# An antibody Fv against a Syntrophomonadaceae toxin

The target was a toxin from Syntrophomonadaceae, or possibly one domain of it. The site combined arginine-rich loops, an aromatic patch and neighbouring helical residues.

Target sequence: MADGEVRPRSEVISYLQDIHAKLMLDKINNLIIWPRADRKNERCMEELGLRHNDVADILQSLDEKHYHETVPDFDFPGERLWVFLYQYYEHVLYIKIKLRARVICVSFHGNEYED

Starting Fv: VH: QVQLPESGPRLVKPSETLSLTCSVSGESVSNPFYIWTWIRQHPGKGLEWIGNIDHDRSTLYSPSLKTRLTISIDTSKNQFYLRLNSATAADTAVYYCARMSSDGSLDDLSHLSMAVWGQGTTVTVSS VL: DIVMTQSPLSLPVTPGEPASISCRSSQSLVGTDDNTRLDWYLQKPGQSPQLLIYLVSNRASGVPDRFSGSGSGTYFTLKISRVEAEDVGVYYCMQDVGENYTFGQGTKVEIK

Backbone model:
Amino acid sequence: MADGEVRPRSEVISYLQDIHAKLMLDKINNLIIWPRADRKNERCMEELGLRHNDVADILQSLDEKHYHETVPDFDFPGERLWVFLYQYYEHVLYIKIKLRARVICVSFHGNEYED
Amino acid sequence: QVQLPESGPRLVKPSETLSLTCSVSGESVSNPFYIWTWIRQHPGKGLEWIGNIDHDRSTLYSPSLKTRLTISIDTSKNQFYLRLNSATAADTAVYYCARMSSDGSLDDLSHLSMAVWGQGTTVTVSS
Amino acid sequence: DIVMTQSPLSLPVTPGEPASISCRSSQSLVGTDDNTRLDWYLQKPGQSPQLLIYLVSNRASGVPDRFSGSGSGTYFTLKISRVEAEDVGVYYCMQDVGENYTFGQGTKVEIK
């Protein structure tokens, strides 16, 4: 199965608009940062001095220029994960999100980490 | 309904490997909403966290045990495992497996706690 | 490691009376999610531990309302408004901030 594909620019823009709308309504309750067993997302946030609302602000600042690829969500067949690369000072952050009733941030860590 | 029986040898010789199995029933170790955990309790002492694993096989280990510790998972058997190399008498304890999960709905990932525990198994490290 | 210090370590109680257990952390338990990540567990005699309170003050499912948790910063309290015989056991606080999980030493509650 192909792992990643690049979706049309207009689709990415539309998807980001939906993400941003959710976060504009309620950053706190409309964002879930997925807890991993290895705490990779939380460790990255701690190292960079970022809190939940800072992650929401970063997601609000994403545009199609940050877009990298769209991949299948193997844990939830039929769903997709949208991957963005975001420059934060000297770090490139690997950000992988999807939209359900809330914004689900599955990955938020430096691009040098495996996901 | 969820059960997490621990199993493995009750007696381990010093320098040998301590190996335990947690057999999960009533749900799947492949469930992406859960984290699977090992905890131990030394004789007459309190609880000590050992490490975690999830369905993607990502792990987190206690710093004091990290160099000797491997936690793994077998989704086809619905089990996860503890392997602690170079056992010493200090590893004598009751060992528990547990499931970290929310107290609310399945998709509430805001906080996971050790909500379901196995019955515990005693391991003695002695010559 | 974040050190969790409980007081008292032994708490003899009379049924019907209140009980209070304190837990102090060596540093803030506020996680990156802005939650204060302090949980309480109870281990009854001969049993496995069970979750009692999560995130300082939320009772786990099935926990009676005579149990309450409070606190902030580095100091936390578990209270039992009226102790019952079934409440005997060892109470542990636990933090889950950062890279590992640590428990307090435990507070043994027993009937006088």
């Amino acid at each position: 199965m192909a792992d990643g594909e690049v979706r049309p620019r207009s689709e990415v823009i539309s998807y980001l608009q939906d993400i941003h709308a959710k976060l504009m309504l309620d950053k706190i309750n409309n964002l879930i940062i997925w807890p991993r067993a290895d705490r990779k997302n939380e460790r990255c946030m701690e190292e960079l001095g970022l809190r939940h609302n800072d992650v929401a602000d970063i997601l609000q600042s994403l545009d199609e220029k940050h877009y990298h690829e769209t991949v299948p969500d193997f844990d939830f067949p039929g769903e997709r994960l949208w991957v963005f690369l975001y420059q934060y000072y000297e770090h490139v952050l690997y950000i992988k999100i999807k939209l359900r009733a809330r914004v689900i941030c599955v990955s938020f860590h430096g691009n040098e980490y495996e996901d | 309904q969820v059960q997490l029986p621990e199993s493995g040898p009750r007696l381990v010789k010093p320098s040998e490997t301590l190996s335990l199995t947690c057999s999960v029933s009533g749900e799947s170790v492949s469930n992406p909403f859960y984290i699977w955990t090992w905890i131990r309790q030394h004789p007459g002492k309190g609880l000590e966290w050992i490490g975690n694993i999830d369905h993607d096989r990502s792990t987190l280990y206690s710093p004091s045990l990290k160099t000797r510790l491997t936690i793994s998972i077998d989704t086809s058997k619905n089990q996860f495992y503890l392997r602690l190399n170079s056992a010493t008498a200090a590893d004598t304890a009751v060992y528990y497996c547990a499931r970290m999960s929310s107290d609310g709905s399945l998709d509430d990932l805001s906080h996971l706690s050790m909500a379901v525990w196995g019955q515990g198994t005693t391991v003695t490290v002695s010559s | 490691d974040i050190v969790m210090t409980q007081s008292p370590l032994s708490l003899p109680v009379t049924p019907g009376e209140p009980a209070s257990i304190s837990c102090r952390s060596s540093q803030s338990l506020v996680g990156t999610d802005d939650n204060t990540r302090l949980d309480w567990y109870l281990q009854k005699p001969g049993q496995s531990p069970q979750l009692l309170i999560y995130l300082v003050s939320n009772r786990a499912s099935g926990v009676p309302d005579r149990f309450s948790g409070s606190g902030s910063g580095t100091y936390f309290t578990l209270k039992i408004s009226r102790v019952e015989a079934e409440d005997v056991g060892v109470y542990y606080c636990m933090q889950d901030v950062g890279e590992n999980y640590t428990f307090g030493q435990g507070t043994k509650v027993e009937i006088k």

Structures and effects alike came from computed predictions, and none was measured. Numbering is sequential along each chain. Antibody residues are marked heavy or light, and all others belong to the toxin.

## The loop around Arg39

Upon heavy L60G and light V97F, the complex was predicted to form less readily than with the starting design. In CDR-H2, glycine gave up leucine's packing against Asp38 and Arg39, while the CDR-L3 phenylalanine only grazed Arg39 and Glu46. Two light-chain hydrogen bonds also disappeared, and the starting design remained the current lead.

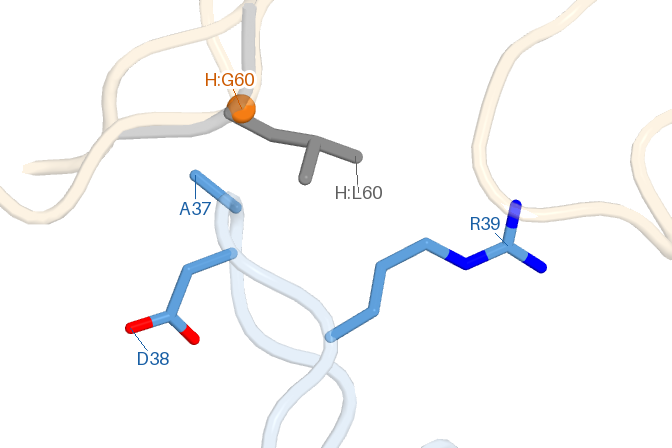
Heavy L60G beside Ala37, Asp38 and Arg39, with the old side chain gray, the new one orange and toxin residues blue. Dashes in these pictures mark polar contacts in a single prediction; the description keeps to bonds found in a majority of the models.

The variant with heavy S110T and light E99D was the stronger predicted binder and became the current lead. In CDR-L3, glutamate had only brushed Arg43, whereas the shorter aspartate formed salt bridges with Arg39 and Arg43, despite lying near Glu46. Heavy position 110 had no stable contact either way, so the bridges were the likelier cause, though neither replacement was tested alone.

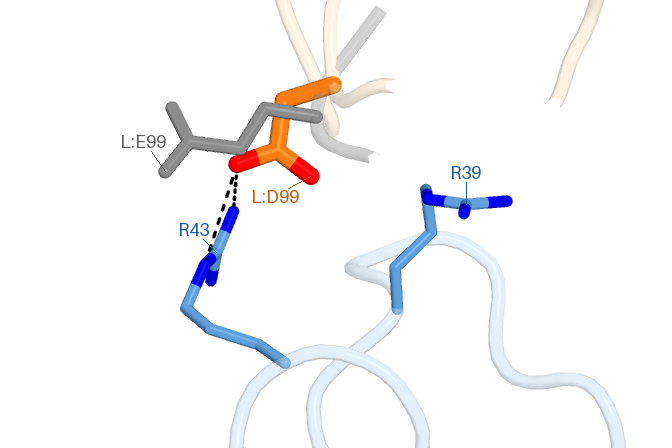
Light E99D with Arg39 and Arg43.

## The aromatic patch and the site's flanks

In a word, the prediction for heavy F33Q with light T32Y was worse, and by a wide margin. In CDR-H1, phenylalanine had rested against Trp34 and Phe76, while glutamine hardly reached Trp34. The CDR-L1 tyrosine preserved threonine's contacts, pointing to lost aromatic packing as a cause, although light Asp99 also lost its Arg39 bridge.

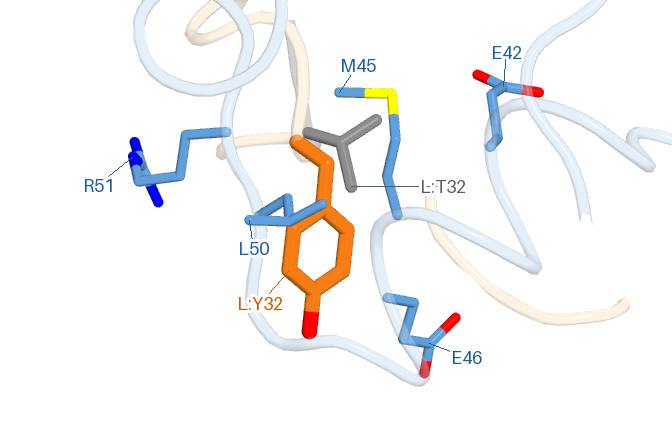
Light T32Y among Glu42, Met45, Glu46, Leu50 and Arg51.

The expected effect of heavy D107E and D108E, in CDR-H3, was weaker binding. Heavy Glu108 gained a salt bridge with Arg102, but heavy position 107 lost its packing and backbone hydrogen bond to that arginine. Lengthening both acids apparently made a poor trade.

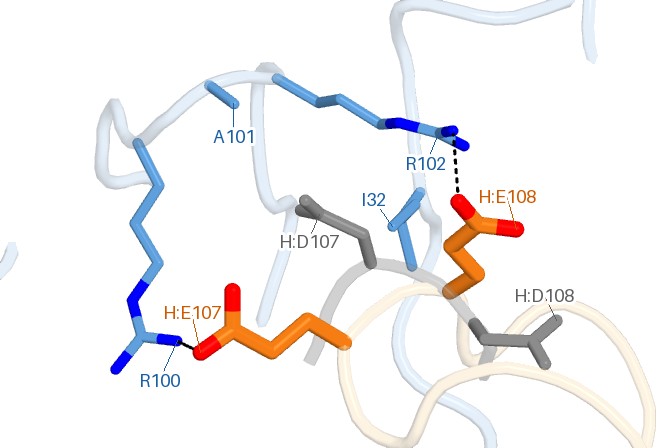
Heavy D107E and D108E near Ile32, Arg100 and Arg102.

With light T32D and D34G, the modelled complex formed far less readily. Glycine removed CDR-L1's salt bridge to Arg51, and light Asp32 placed a negative charge beside Glu46, where threonine had packed. Light Asp99 also lost its Arg39 bridge, so lost attraction and added repulsion may both have mattered.

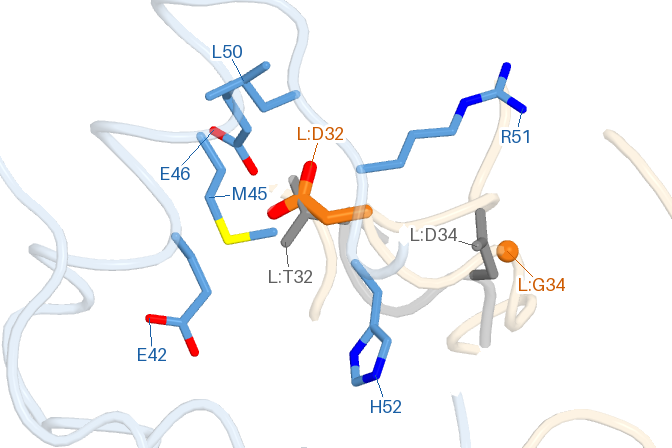
Light T32D and D34G with Met45, Glu46, Arg51 and His52.

## Around Ala37, Arg39 and Asp75

Built from the current lead, the heavy D54W and L60F variant was a much weaker predicted binder. In CDR-H2, the aspartate had hydrogen-bonded to the Ala37 backbone and the leucine had lain against Arg39. Two large rings may have crowded this loop, but the variant could not be placed reliably enough to tell.

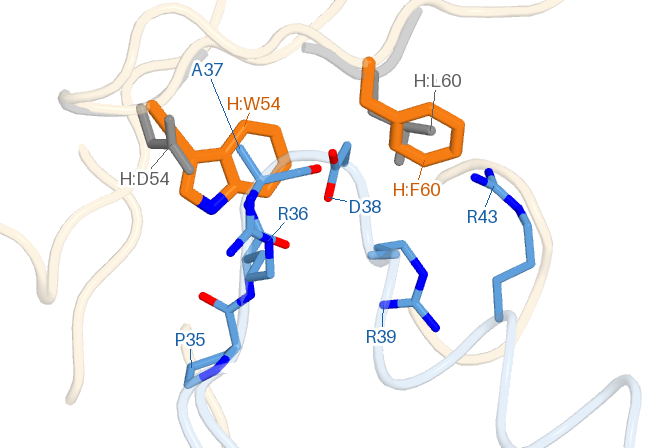
Heavy D54W and L60F laid onto the earlier design's pose, near Ala37, Asp38 and Arg39.

The computed verdict on light R37N with light G98D was better, and both were carried forward. Asparagine removed a CDR-L1 positive charge from beside Arg39, plausibly easing repulsion. The CDR-L3 aspartate only skimmed Arg39 and lost glycine's backbone hydrogen bond to it, while heavy Ser58 gained one to the Asp38 backbone.

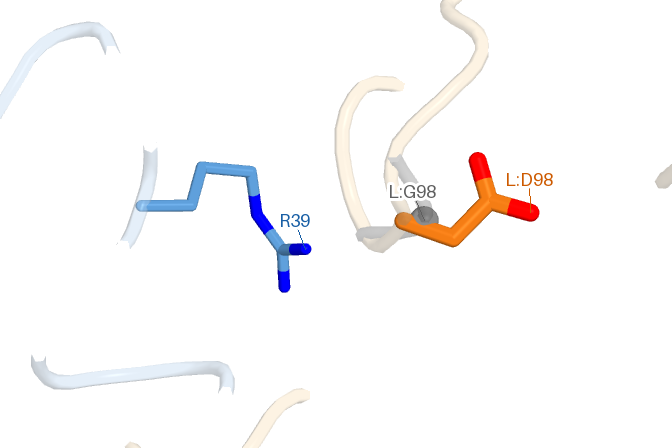
Light G98D beside Arg39.

The predicted effect of heavy P32T and light D99L was much weaker binding. The CDR-H1 proline had nestled against Trp34, Asp75 and Phe76, whereas threonine offered only a backbone hydrogen bond to Asp75. Leucine touched Arg39 and Arg43 but could not replace the salt bridges, and heavy His55 lost its hold on Asp75.

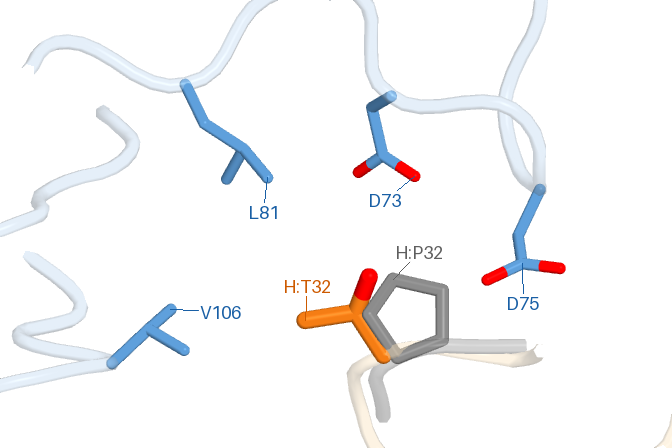
Heavy P32T near Asp73, Asp75, Leu81 and Val106, with the old binder laid onto the new pose.

Upon heavy P32E and light D98Y, the complex was expected to form far less readily. Glutamate put an acid where proline had met Asp75 and the aromatic patch, and tyrosine removed a negative charge near Arg39. Either could have hurt, but no trustworthy pose emerged to explain the result.

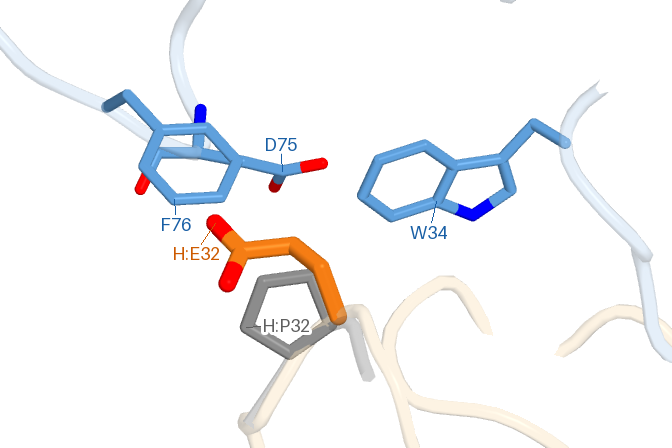
Heavy P32E laid onto the earlier design's pose, beside Trp34, Asp75 and Phe76.

The variant carrying heavy D56E and light D99E was predicted to bind more weakly than the current lead. The CDR-H2 glutamate reached Arg36 for a salt bridge but stayed close to the like-charged Asp75. Light Glu99 kept the Arg43 bridge and lost the one to Arg39, again suggesting that aspartate's length fitted better.

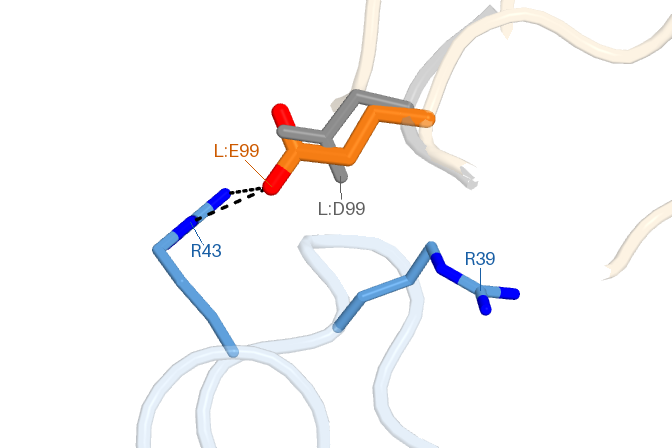
Light D99E with Arg39 and Arg43.

## The Trp34 and His52 sides

For heavy F33L with light D34N, the prediction came down to two words: far worse. Leucine retained phenylalanine's contact with Trp34 but not Phe76, and neutral asparagine gave up the Arg51 salt bridge. Both replacements were chemically conservative, yet each removed an interaction, and their costs could not be separated.

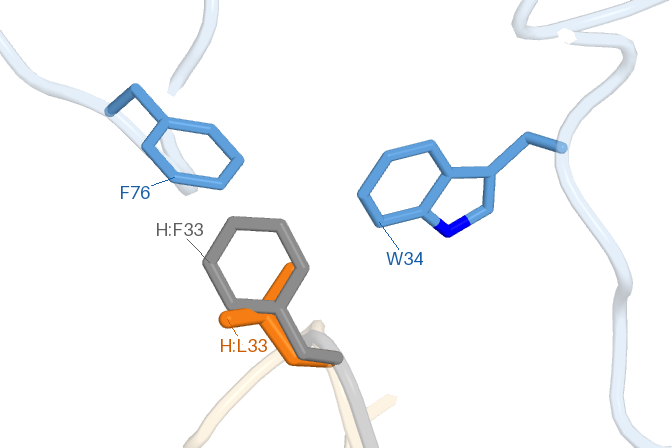
Heavy F33L with Trp34 and Phe76.

The modelled effect of heavy H55N and T59K, in CDR-H2, was a large drop in binding. Histidine had hydrogen-bonded to Asp75, while asparagine settled against Trp34 instead. Heavy position 59 stayed peripheral. Heavy Pro32 lost Asp75 and heavy Phe33 lost both aromatic partners, suggesting a disturbance that spread into CDR-H1.

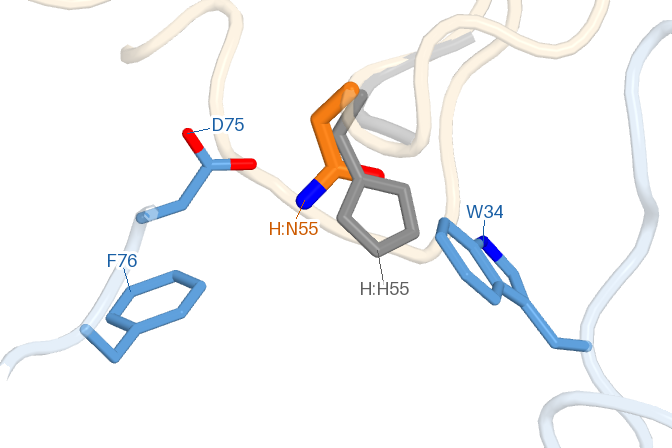
Heavy H55N near Trp34, Asp75 and Phe76, with the old binder laid onto the new pose.

After light T32K and D33E, the predicted complex formed much less readily. Lysine gained a salt bridge with Glu46 but lost threonine's Met45 packing and backbone hydrogen bond with His52. Light position 33 still only grazed His52. The pose shifted and CDR-H1 lost its packing against Phe76, changes that probably outweighed the new bridge.

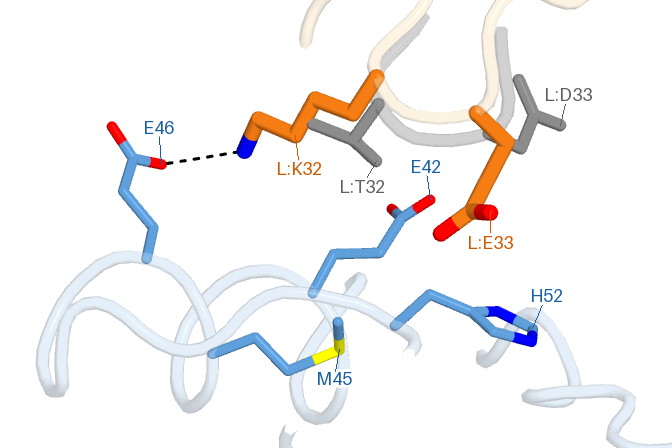
Light T32K and D33E near Met45, Glu46 and His52, with the old binder laid onto the new pose.

## The CDR-H3 edge

The heavy L106P and light D33N variant was the stronger binder in the prediction and became the current lead. Neither position's contacts explained this: heavy 106 had no stable partner, and light 33 only brushed His52, before and after. Heavy Asp108 gained a salt bridge with Arg102, perhaps because proline constrained CDR-H3.

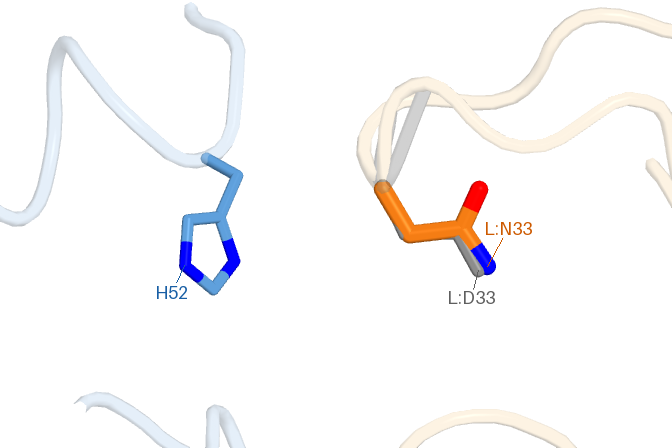
Light D33N beside His52.

In short, heavy L60V with heavy L109Y was computed to be far worse. Heavy Leu60 had leaned on Arg39, and heavy Leu109 had fitted against Ile32, Trp34 and Pro35. Valine may have been too short or tyrosine too bulky, but the pose was too uncertain to say.

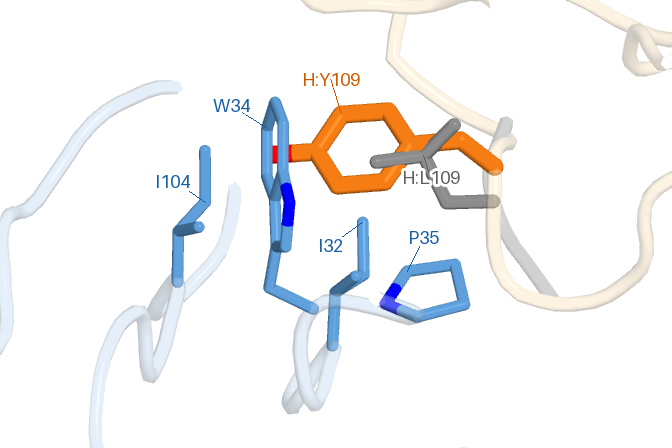
Heavy L109Y with Ile32, Trp34, Pro35 and Ile104.

## The whole interface

The best design carried heavy L106P and S110T with light D33N, R37N, G98D and E99D. It was predicted to bind far better than the start, with a confidently modelled interface.

Final Fv: VH: QVQLPESGPRLVKPSETLSLTCSVSGESVSNPFYIWTWIRQHPGKGLEWIGNIDHDRSTLYSPSLKTRLTISIDTSKNQFYLRLNSATAADTAVYYCARMSSDGSPDDLTHLSMAVWGQGTTVTVSS VL: DIVMTQSPLSLPVTPGEPASISCRSSQSLVGTNDNTNLDWYLQKPGQSPQLLIYLVSNRASGVPDRFSGSGSGTYFTLKISRVEAEDVGVYYCMQDVDDNYTFGQGTKVEIK

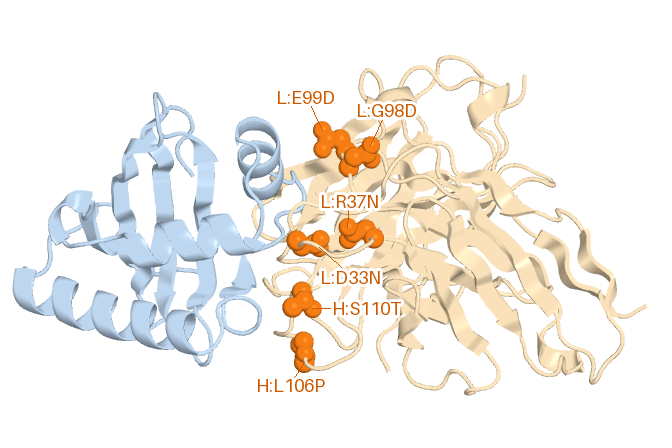
The final complex, with the toxin pale blue, the antibody pale orange and side chains that differ from the start as orange spheres.

Because replacements came in pairs, preferences at single positions remained inferences. On the heavy chain, the predictions favored Pro32 and an aromatic Phe33 at the toxin's aromatic patch, and leucines at heavy 60 and 109 for packing. Heavy Asp54 and heavy His55 supplied hydrogen bonds to Ala37 and Asp75, and heavy Asp108 paired with Arg102.

The predictions also favored short acids at light 34, facing Arg51, and light 99, facing Arg39 and Arg43, along with a neutral residue at light 37. A small, uncharged threonine suited light 32, beside Met45 and Glu46. They disfavored removing those acids, trimming the hydrophobic contacts, or putting large rings at heavy 54, 60 and 109. A new salt bridge was not enough in variants that gave up established contacts with Arg102, Arg39 or the aromatic patch to make it, the exception being light Asp99, which gained two.